# Binder Design Against a Carbonic Anhydrase: Worked Problems

The target is carbonic anhydrase from Candidatus Nealsonbacteria bacterium.

Target sequence: MEHHCKAFILHCMDFRLGKPIKELLERQGALGDCDIVSVAGGVKSLLSPKSSSDRAFILSQIDISVNLHRISEIILSNHTDCGAYGGSSKFDSFKKECEFHASEMKKAKEIILSKYPQLKVKMILGKIFPSGQVQFEEIG

Starting binder sequence: GKRKLTLTAKAKGKTKEVEITIDVEAPDGISDKAAKKLLLRRLEEHLARNGLEDDFDDKTKAQIVERFLKQLRQ

Modelled complex:
Amino acid sequence: MEHHCKAFILHCMDFRLGKPIKELLERQGALGDCDIVSVAGGVKSLLSPKSSSDRAFILSQIDISVNLHRISEIILSNHTDCGAYGGSSKFDSFKKECEFHASEMKKAKEIILSKYPQLKVKMILGKIFPSGQVQFEEIG
Amino acid sequence: GKRKLTLTAKAKGKTKEVEITIDVEAPDGISDKAAKKLLLRRLEEHLARNGLEDDFDDKTKAQIVERFLKQLRQ
């Protein structure tokens, strides 16, 4: 039996995102059809990891999804109030925080496409509100 | 200590007027600069949560924040 799925998602390990990410994937038609990689900082793991071995590990997971599971799509999902980036207090406004994470996801998209030009890359910003509610916005 | 307040303002967006209600928790003695930053964040979160972030420009958001600041100061 071959193991195929549609997509691979890279998102932050933040505990507030567990159920919201599953709900997002369900709305995308990808729940049960998406490899899920949850790491501190989401795309930070590709852009500014603690070490080159951490980046290589994330890339190896993508390689497995591409070669074994035959994915056609990668979803990059950073979120507001991310502890790996220092939290929301590091930003002058919510708008600037959202723009920053959109820029981070765009940079990570370029890295992925340089190695896997055949993949479709979606960028989805997770907005975490004080109530604990999470909303997702697709970038670009 | 801190104060918890509910602040309300009617504001005109691109197409219609909306009533904006935010909840804030502000330290006693908060400076105007820090209060404006907090109020702007709560406003922008409200706008995003309600799909209104593109309906209000920076000038209009600054005006709404000033009205909230007046309410915070009573």

None of the binders here has been made or tested in a laboratory; the structures and the effects on binding are all computed predictions.

## 1. K36Y

Problem: Position 36 of the binder lies in helix 1. Does the K36Y candidate lose affinity for the target, compared with the starting design as the baseline?

Solution: No, predicted affinity is preserved, at about the baseline's level. K36 has no steady contact with the target, and neither does Y36. The swap exchanges a flexible positive side chain for a large aromatic one, but at a position that doesn't touch the target in either model. That probably explains why so large a chemical change has so little effect. The baseline stays as it was.

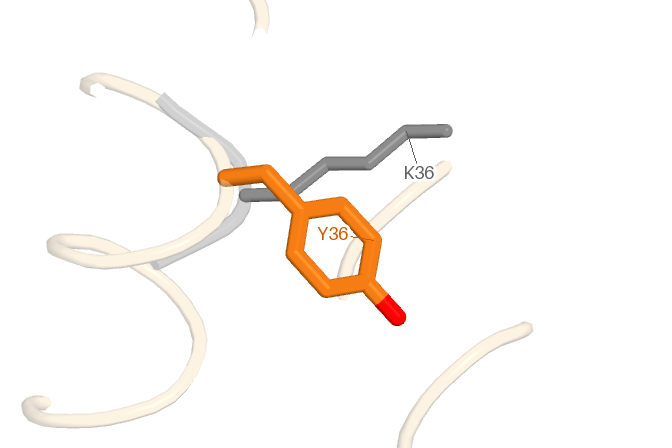
Close-up of K36Y, with the old side chain gray and the new one orange; no target residue, which would be blue, is close enough to be drawn. The close-ups each come from a single predicted structure, whose polar contacts are dashed; some don't hold up in repeat predictions, and the text doesn't count them.

## 2. A48L

Problem: I am working through a panel of designs and would appreciate your view: does A48L, a swap in the binder's helix 1, make it stick better to the target?

Solution: No, it is predicted to make binding much worse. In the baseline, the small A48 rests against two aromatic target residues, F94 and F129. With L48, the model no longer gives a trustworthy placement of the binder, so no new contacts can be read from it. Leucine is as greasy as this spot could ask for, but it is also much bulkier than alanine, and a likely reason for the loss is that there is little spare room here. The swap is not kept.

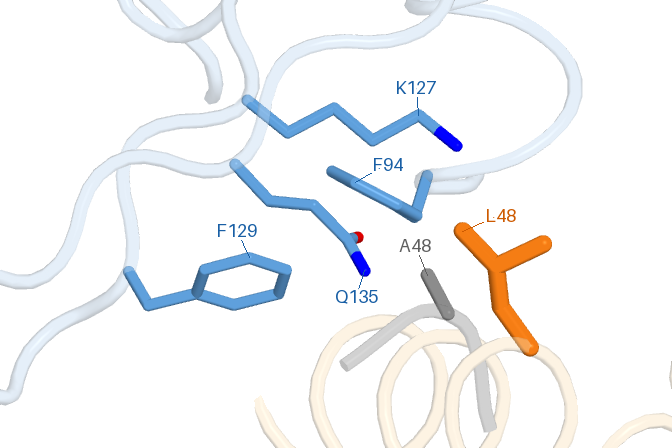
Close-up of A48L, with target residues F94, K127, F129 and Q135 drawn.

## 3. A48E/E53D

Problem: In a hypothetical where the baseline acquires A48E in helix 1 together with E53D in the loop that follows, which direction would binding move?

Solution: Downward, most likely, and by a large amount in the prediction. The baseline's A48 sits against F94 and F129 of the target, while its E53 forms a salt bridge with K127, despite having the negative E137 nearby. Once both swaps are in, the binder's position on the target becomes uncertain and neither set of contacts can be relied on. A charged glutamate is a poor match for two aromatic rings, which may be part of the cause. D53 keeps the negative charge on a shorter side chain, and this pair can't show how much that matters. The baseline carries on unchanged.

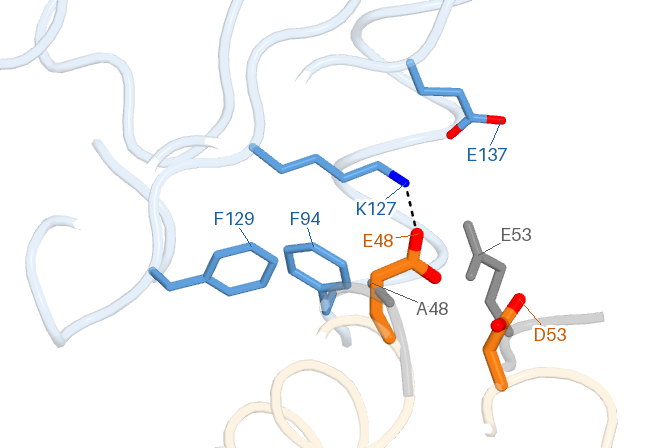
Close-up of A48E/E53D, with target residues F94, K127, F129 and E137 drawn.

## 4. K37N/R41F

Problem: Positions 37 and 41 are one turn apart on the binder's helix 1. Does the K37N/R41F candidate lose affinity for the target?

Solution: Yes, a large loss of affinity is predicted. In the baseline, K37 lies against D92 of the target. R41 does more: it hydrogen-bonds to S88, lies against F94 and forms a salt bridge with E97. The double swap leaves no dependable binding pose. It also removes two positive charges from a region where the target presents D92 and E97, a plausible reason for the drop, though the pair doesn't reveal which swap costs more. Neither is adopted.

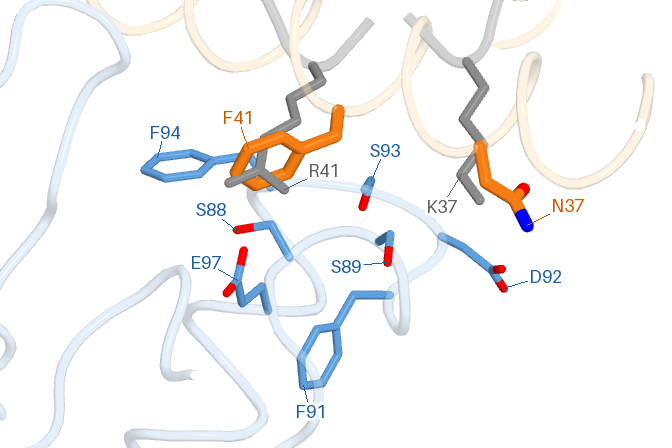
Close-up of K37N/R41F, with target residues S88, S89, F91, D92, S93, F94 and E97 drawn.

## 5. K37V

Problem: Still working through the panel: does K37V, on its own in helix 1, make the binder stick better to the target?

Solution: No, binding is predicted to become much worse. K37 lies against the target's D92 in the baseline, whereas V37 has only marginal contact with it. Valine is shorter than lysine and uncharged, so the likely loss is a favorable pairing of a positive side chain with a negative one. This candidate tests position 37 alone, and it shows that the predictions are sensitive to this residue even though it has only one target neighbor. K37 remains in the baseline.

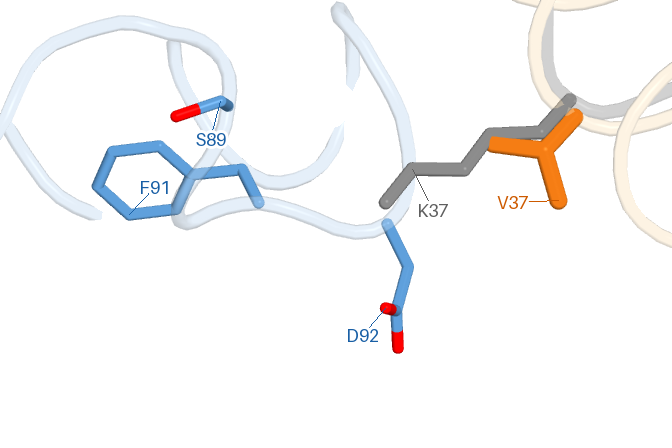
Close-up of K37V, with target residues S89, F91 and D92 drawn.

## 6. K61E

Problem: Position 61 is in the binder's helix 2. In a hypothetical where the baseline acquires K61E, which direction would binding move?

Solution: Downward, most likely, with a large predicted loss. That is surprising at first, because K61 sits near the target's K95, positive beside positive, and a glutamate might be expected to turn repulsion into attraction. The model shows no such pairing: E61 has no steady contact with the target. Other contacts change instead. E44 moves from K95 to S93, A48 no longer touches F129, and E53 loses its salt bridge with K127, while R49 gains a hydrogen bond to S131. The lost contacts fit a weaker interface, but they don't explain why this swap should disturb them. The baseline keeps K61.

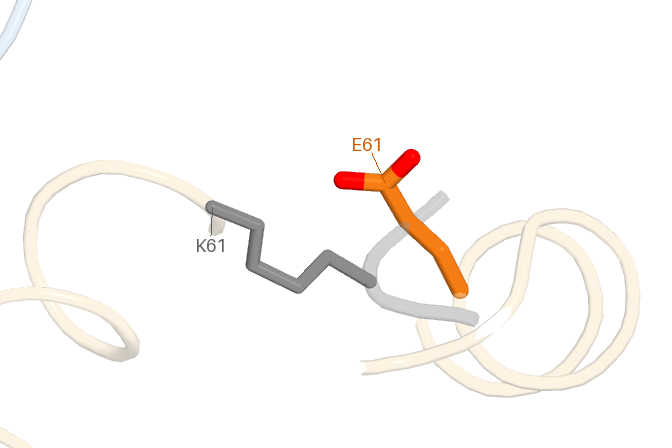
Close-up of K61E, with the old binder laid onto the new pose; no target residue is close enough to be drawn.

## 7. R49F

Problem: Position 49 is near the end of helix 1. Does the R49F candidate lose affinity for the target?

Solution: No, it is predicted to gain affinity. R49 lies against F129 and Q133 of the target, and its backbone hydrogen-bonds to Q135. F49 keeps all of that and adds side-chain contact with Q135. The only loss elsewhere is E44's contact with the side of K95. A flat aromatic ring probably suits F129 better than a charged arginine does, and since the backbone hydrogen bond doesn't depend on the side chain, it survives the swap. R49F is carried forward, and this design becomes the new baseline.

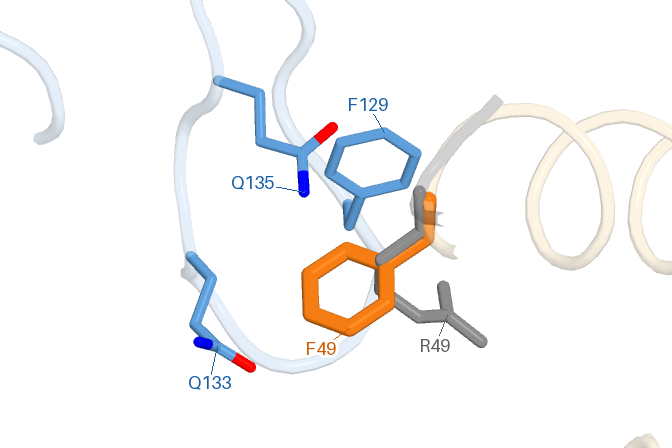
Close-up of R49F, with target residues F129, Q133 and Q135 drawn.

## 8. R41E

Problem: Another from the panel, now built on the baseline with F49: would R41E in helix 1 make the binder stick better to the target?

Solution: No, the prediction is much worse binding. R41 hydrogen-bonds to S88, lies against S88 and F94, and forms a salt bridge with E97. With E41 in its place, the model can't settle on where the binder sits. The swap reverses the charge, so a negative side chain would now face the negative E97, and repulsion is the likely reason for the loss. The baseline retains R41.

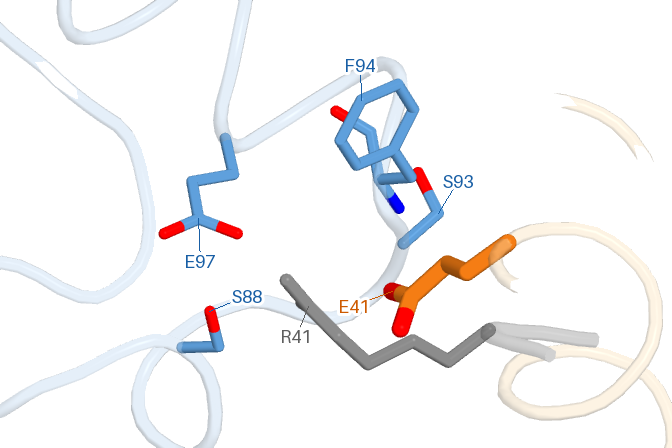
Close-up of R41E, with target residues S88, S93, F94 and E97 drawn.

## 9. T8S/F49R

Problem: In a hypothetical where the baseline acquires T8S in strand 1 and F49R in helix 1, which direction would binding move?

Solution: Downward, most likely; binding is predicted to be plainly worse. Residue 8 has no steady contact with the target as either threonine or serine. At position 49, F49 touches F129, Q133 and Q135, but R49 touches only F129, with the backbone hydrogen bond to Q135 still in place. F49R undoes the swap from problem 7, so the loss agrees with the gain seen there and probably reflects the missing aromatic surface. The baseline is unchanged.

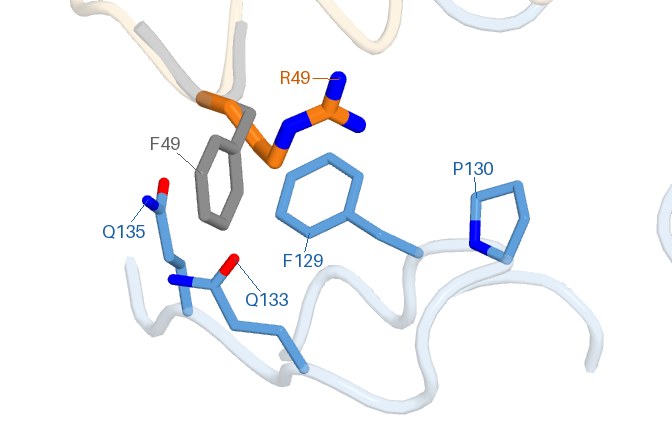
Close-up of F49R, with target residues F129, P130, Q133 and Q135 drawn.

## 10. K16F/F49E

Problem: Does the K16F/F49E candidate, with one swap in a loop and one in helix 1, lose affinity for the target?

Solution: Yes, a plain loss of affinity is predicted. Position 16 has no steady target contact before or after the swap. At position 49, E49 keeps contact with F129 and the backbone hydrogen bond to Q135, and it gains a hydrogen bond to S131, but it gives up the side-chain contacts with Q133 and Q135. The new polar contact apparently doesn't make up for the lost aromatic ring, although K16F can't be strictly excluded as a contributor. Neither swap is kept.

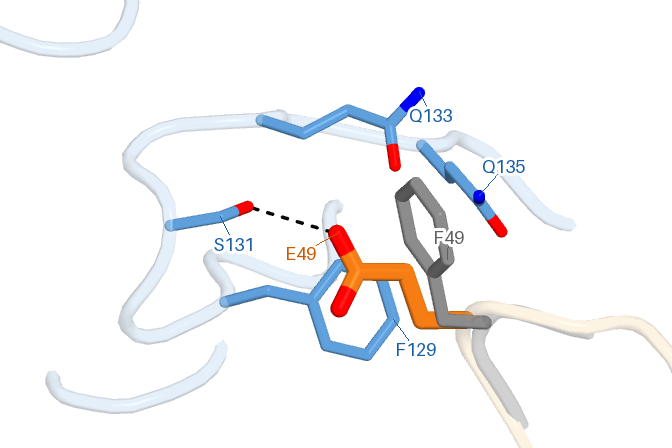
Close-up of F49E, with target residues F129, S131, Q133 and Q135 drawn.

## 11. E44V/K61Q

Problem: Your view on one more from the panel, please: does E44V in helix 1, paired with K61Q in helix 2, make the binder stick better?

Solution: No, it is predicted to make binding much worse. The side chain of E44 hydrogen-bonds to the target's backbone at F94 and K95 and also lies against F94. K61 sits near the positive K95. With both swaps, no reliable pose remains. Valine can't form a side-chain hydrogen bond, so losing E44's link to the target backbone is a reasonable suspect, but K61Q came along with it and the two can't be separated. Both original residues stay.

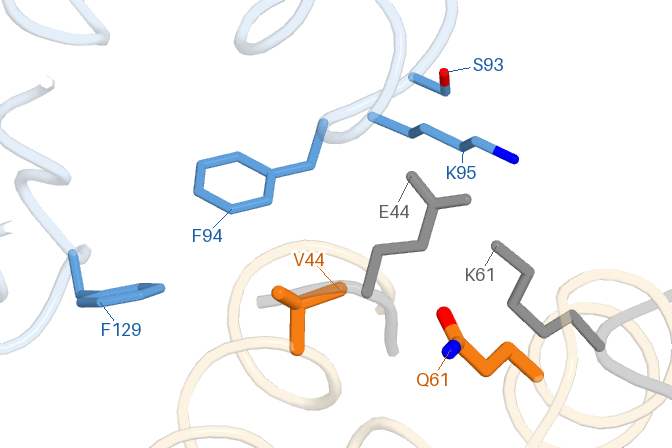
Close-up of E44V/K61Q, with target residues S93, F94, K95 and F129 drawn.

## 12. E45Y

Problem: In a hypothetical where the baseline acquires E45Y, in the middle of helix 1, which direction would binding move?

Solution: Downward, most likely, and the predicted drop is large. Yet Y45 touches the same three target residues as E45: F94, F129 and P130. Nearby, K37 gains a salt bridge with D92 and R41 gains a hydrogen bond to the backbone of F91, while R41 loses its hydrogen bond to S88 and F49 loses contact with Q135. This mixture of gains and losses doesn't account for so large a drop. The swap is set aside.

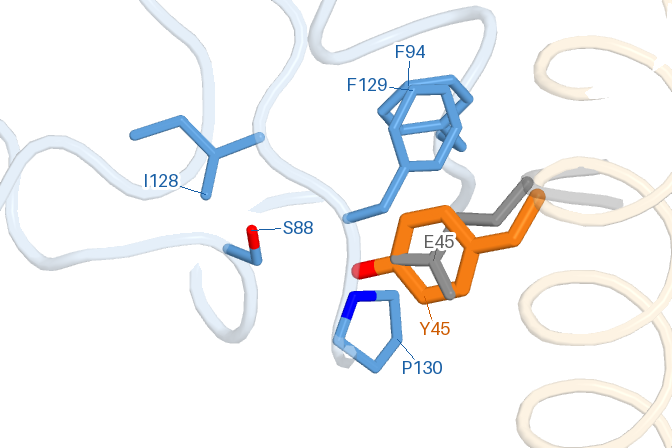
Close-up of E45Y, with target residues S88, F94, I128, F129 and P130 drawn.

## 13. E17P

Problem: Position 17 is in a binder loop. Does the E17P candidate lose affinity for the target?

Solution: No, predicted affinity is preserved, roughly level with the baseline. Neither E17 nor P17 has a steady contact with the target, which is probably why the swap matters so little. Proline is rigid and can disrupt a helix or strand, but this loop seems to accept it in the model. With no gain to bank, the baseline stays the same.

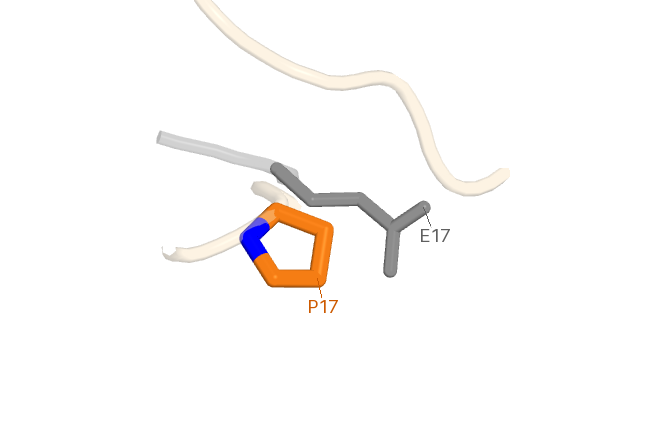
Close-up of E17P, with no target residue close enough to be drawn.

## 14. F49A

Problem: Back to the panel, and to helix 1: does F49A make the binder stick better to the target?

Solution: No, binding is predicted to be plainly worse. A49 still touches F129, and its backbone still hydrogen-bonds to Q135, but the side-chain contacts with Q133 and Q135 are gone. Alanine is simply too small to cover what phenylalanine covers, the likeliest reason for the loss. F49 remains in the baseline.

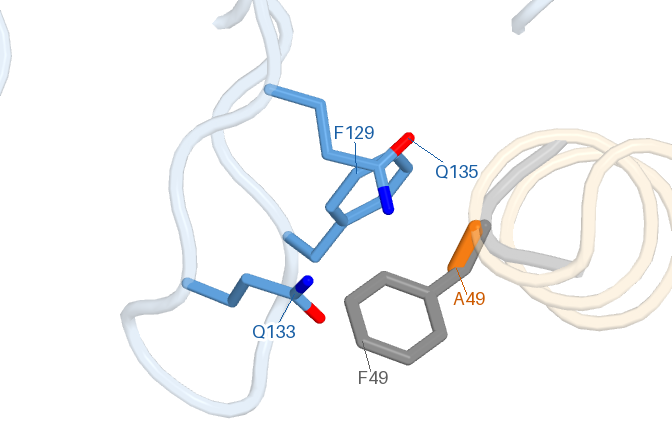
Close-up of F49A, with target residues F129, Q133 and Q135 drawn.

## 15. R41K/E44L

Problem: In a hypothetical where the baseline acquires R41K and E44L, both in helix 1, which direction would binding move?

Solution: Downward, most likely, with a large predicted loss. R41 contributes a salt bridge with E97 and contacts with S88 and F94, while the side chain of E44 hydrogen-bonds to the target's backbone at F94 and K95. After the double swap, the binder has no well-defined position on the target. K41 keeps the positive charge, but L44 can't hydrogen-bond through its side chain, which may be the greater problem; the pair doesn't settle it. The baseline is kept.

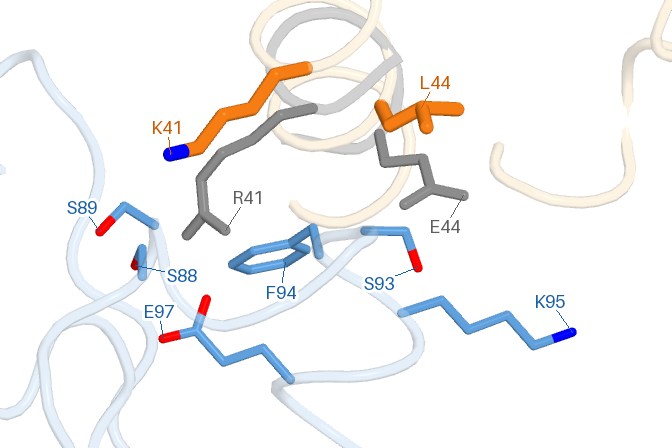
Close-up of R41K/E44L, with target residues S88, S89, S93, F94, K95 and E97 drawn.

## 16. E45Y/A48S

Problem: Does the E45Y/A48S candidate, with two swaps close together on helix 1, lose affinity for the target?

Solution: No, it is predicted to gain affinity. Y45 touches F94, F129 and P130, just as E45 does. S48 keeps A48's contacts with F94 and F129 and adds a hydrogen bond to K127. E44 regains contact with K95, though R41 loses its hydrogen bond to the side chain of S88. E45Y alone is predicted to be far worse, so the tyrosine helps only in company with S48, perhaps because serine is small enough to fit and polar enough to reach K127. A48S alone is untried, so the credit belongs to the pair. Both swaps are carried forward.

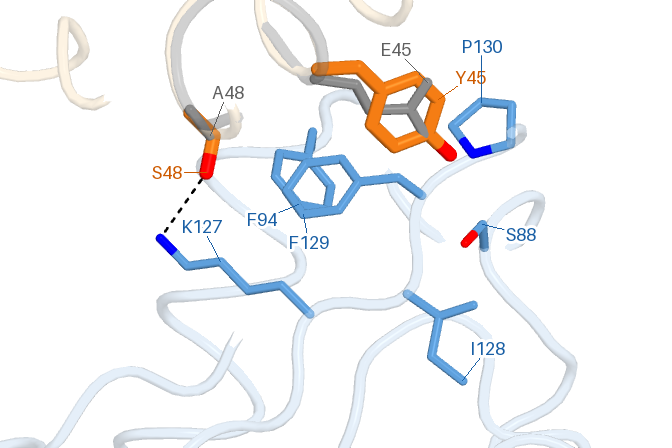
Close-up of E45Y/A48S, with target residues S88, F94, K127, I128, F129 and P130 drawn.

## The final design

The last candidate is the best overall. It differs from the start by R49F, E45Y and A48S, and its predicted binding is far better than the starting design's.

Final binder sequence: GKRKLTLTAKAKGKTKEVEITIDVEAPDGISDKAAKKLLLRRLEYHLSFNGLEDDFDDKTKAQIVERFLKQLRQ

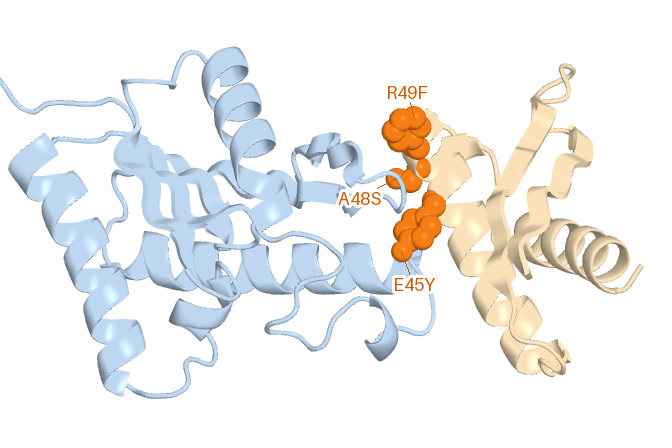
The whole final complex, with the target pale blue, the binder pale orange, and the side chains that differ from the start shown as orange spheres.

## What this target wants from a binder

The predictions favor a binder whose helix 1 carries most of the interface, with a few charged residues beyond it in support.

At the start of that helix, positive side chains suit the target's negative D92 and E97. Keep lysine at 37, since valine there is costly even as a single swap. Keep arginine at 41, where glutamate is costly; lysine has been tried only alongside a change at 44, so its own effect is open. At 44, glutamate holds the target's backbone at F94 and K95, and greasy replacements look risky, though both were tested with a second swap.

The middle of the helix meets F94 and F129. Position 48 favors a small side chain: alanine works and serine works alongside Y45, while leucine does badly, as does glutamate in a paired test. Tyrosine at 45 should be used with serine at 48, not with alanine. At 49, an aromatic phenylalanine is favored over arginine, alanine and glutamate, probably because it covers F129, Q133 and Q135 together.

Beyond the helix, E53 pairs with K127 and D58 with K95, and neither has been tested by itself. K61 is best left alone, although its contacts don't explain why. Positions 36 and 17, away from the target, tolerate change but offer no predicted gain.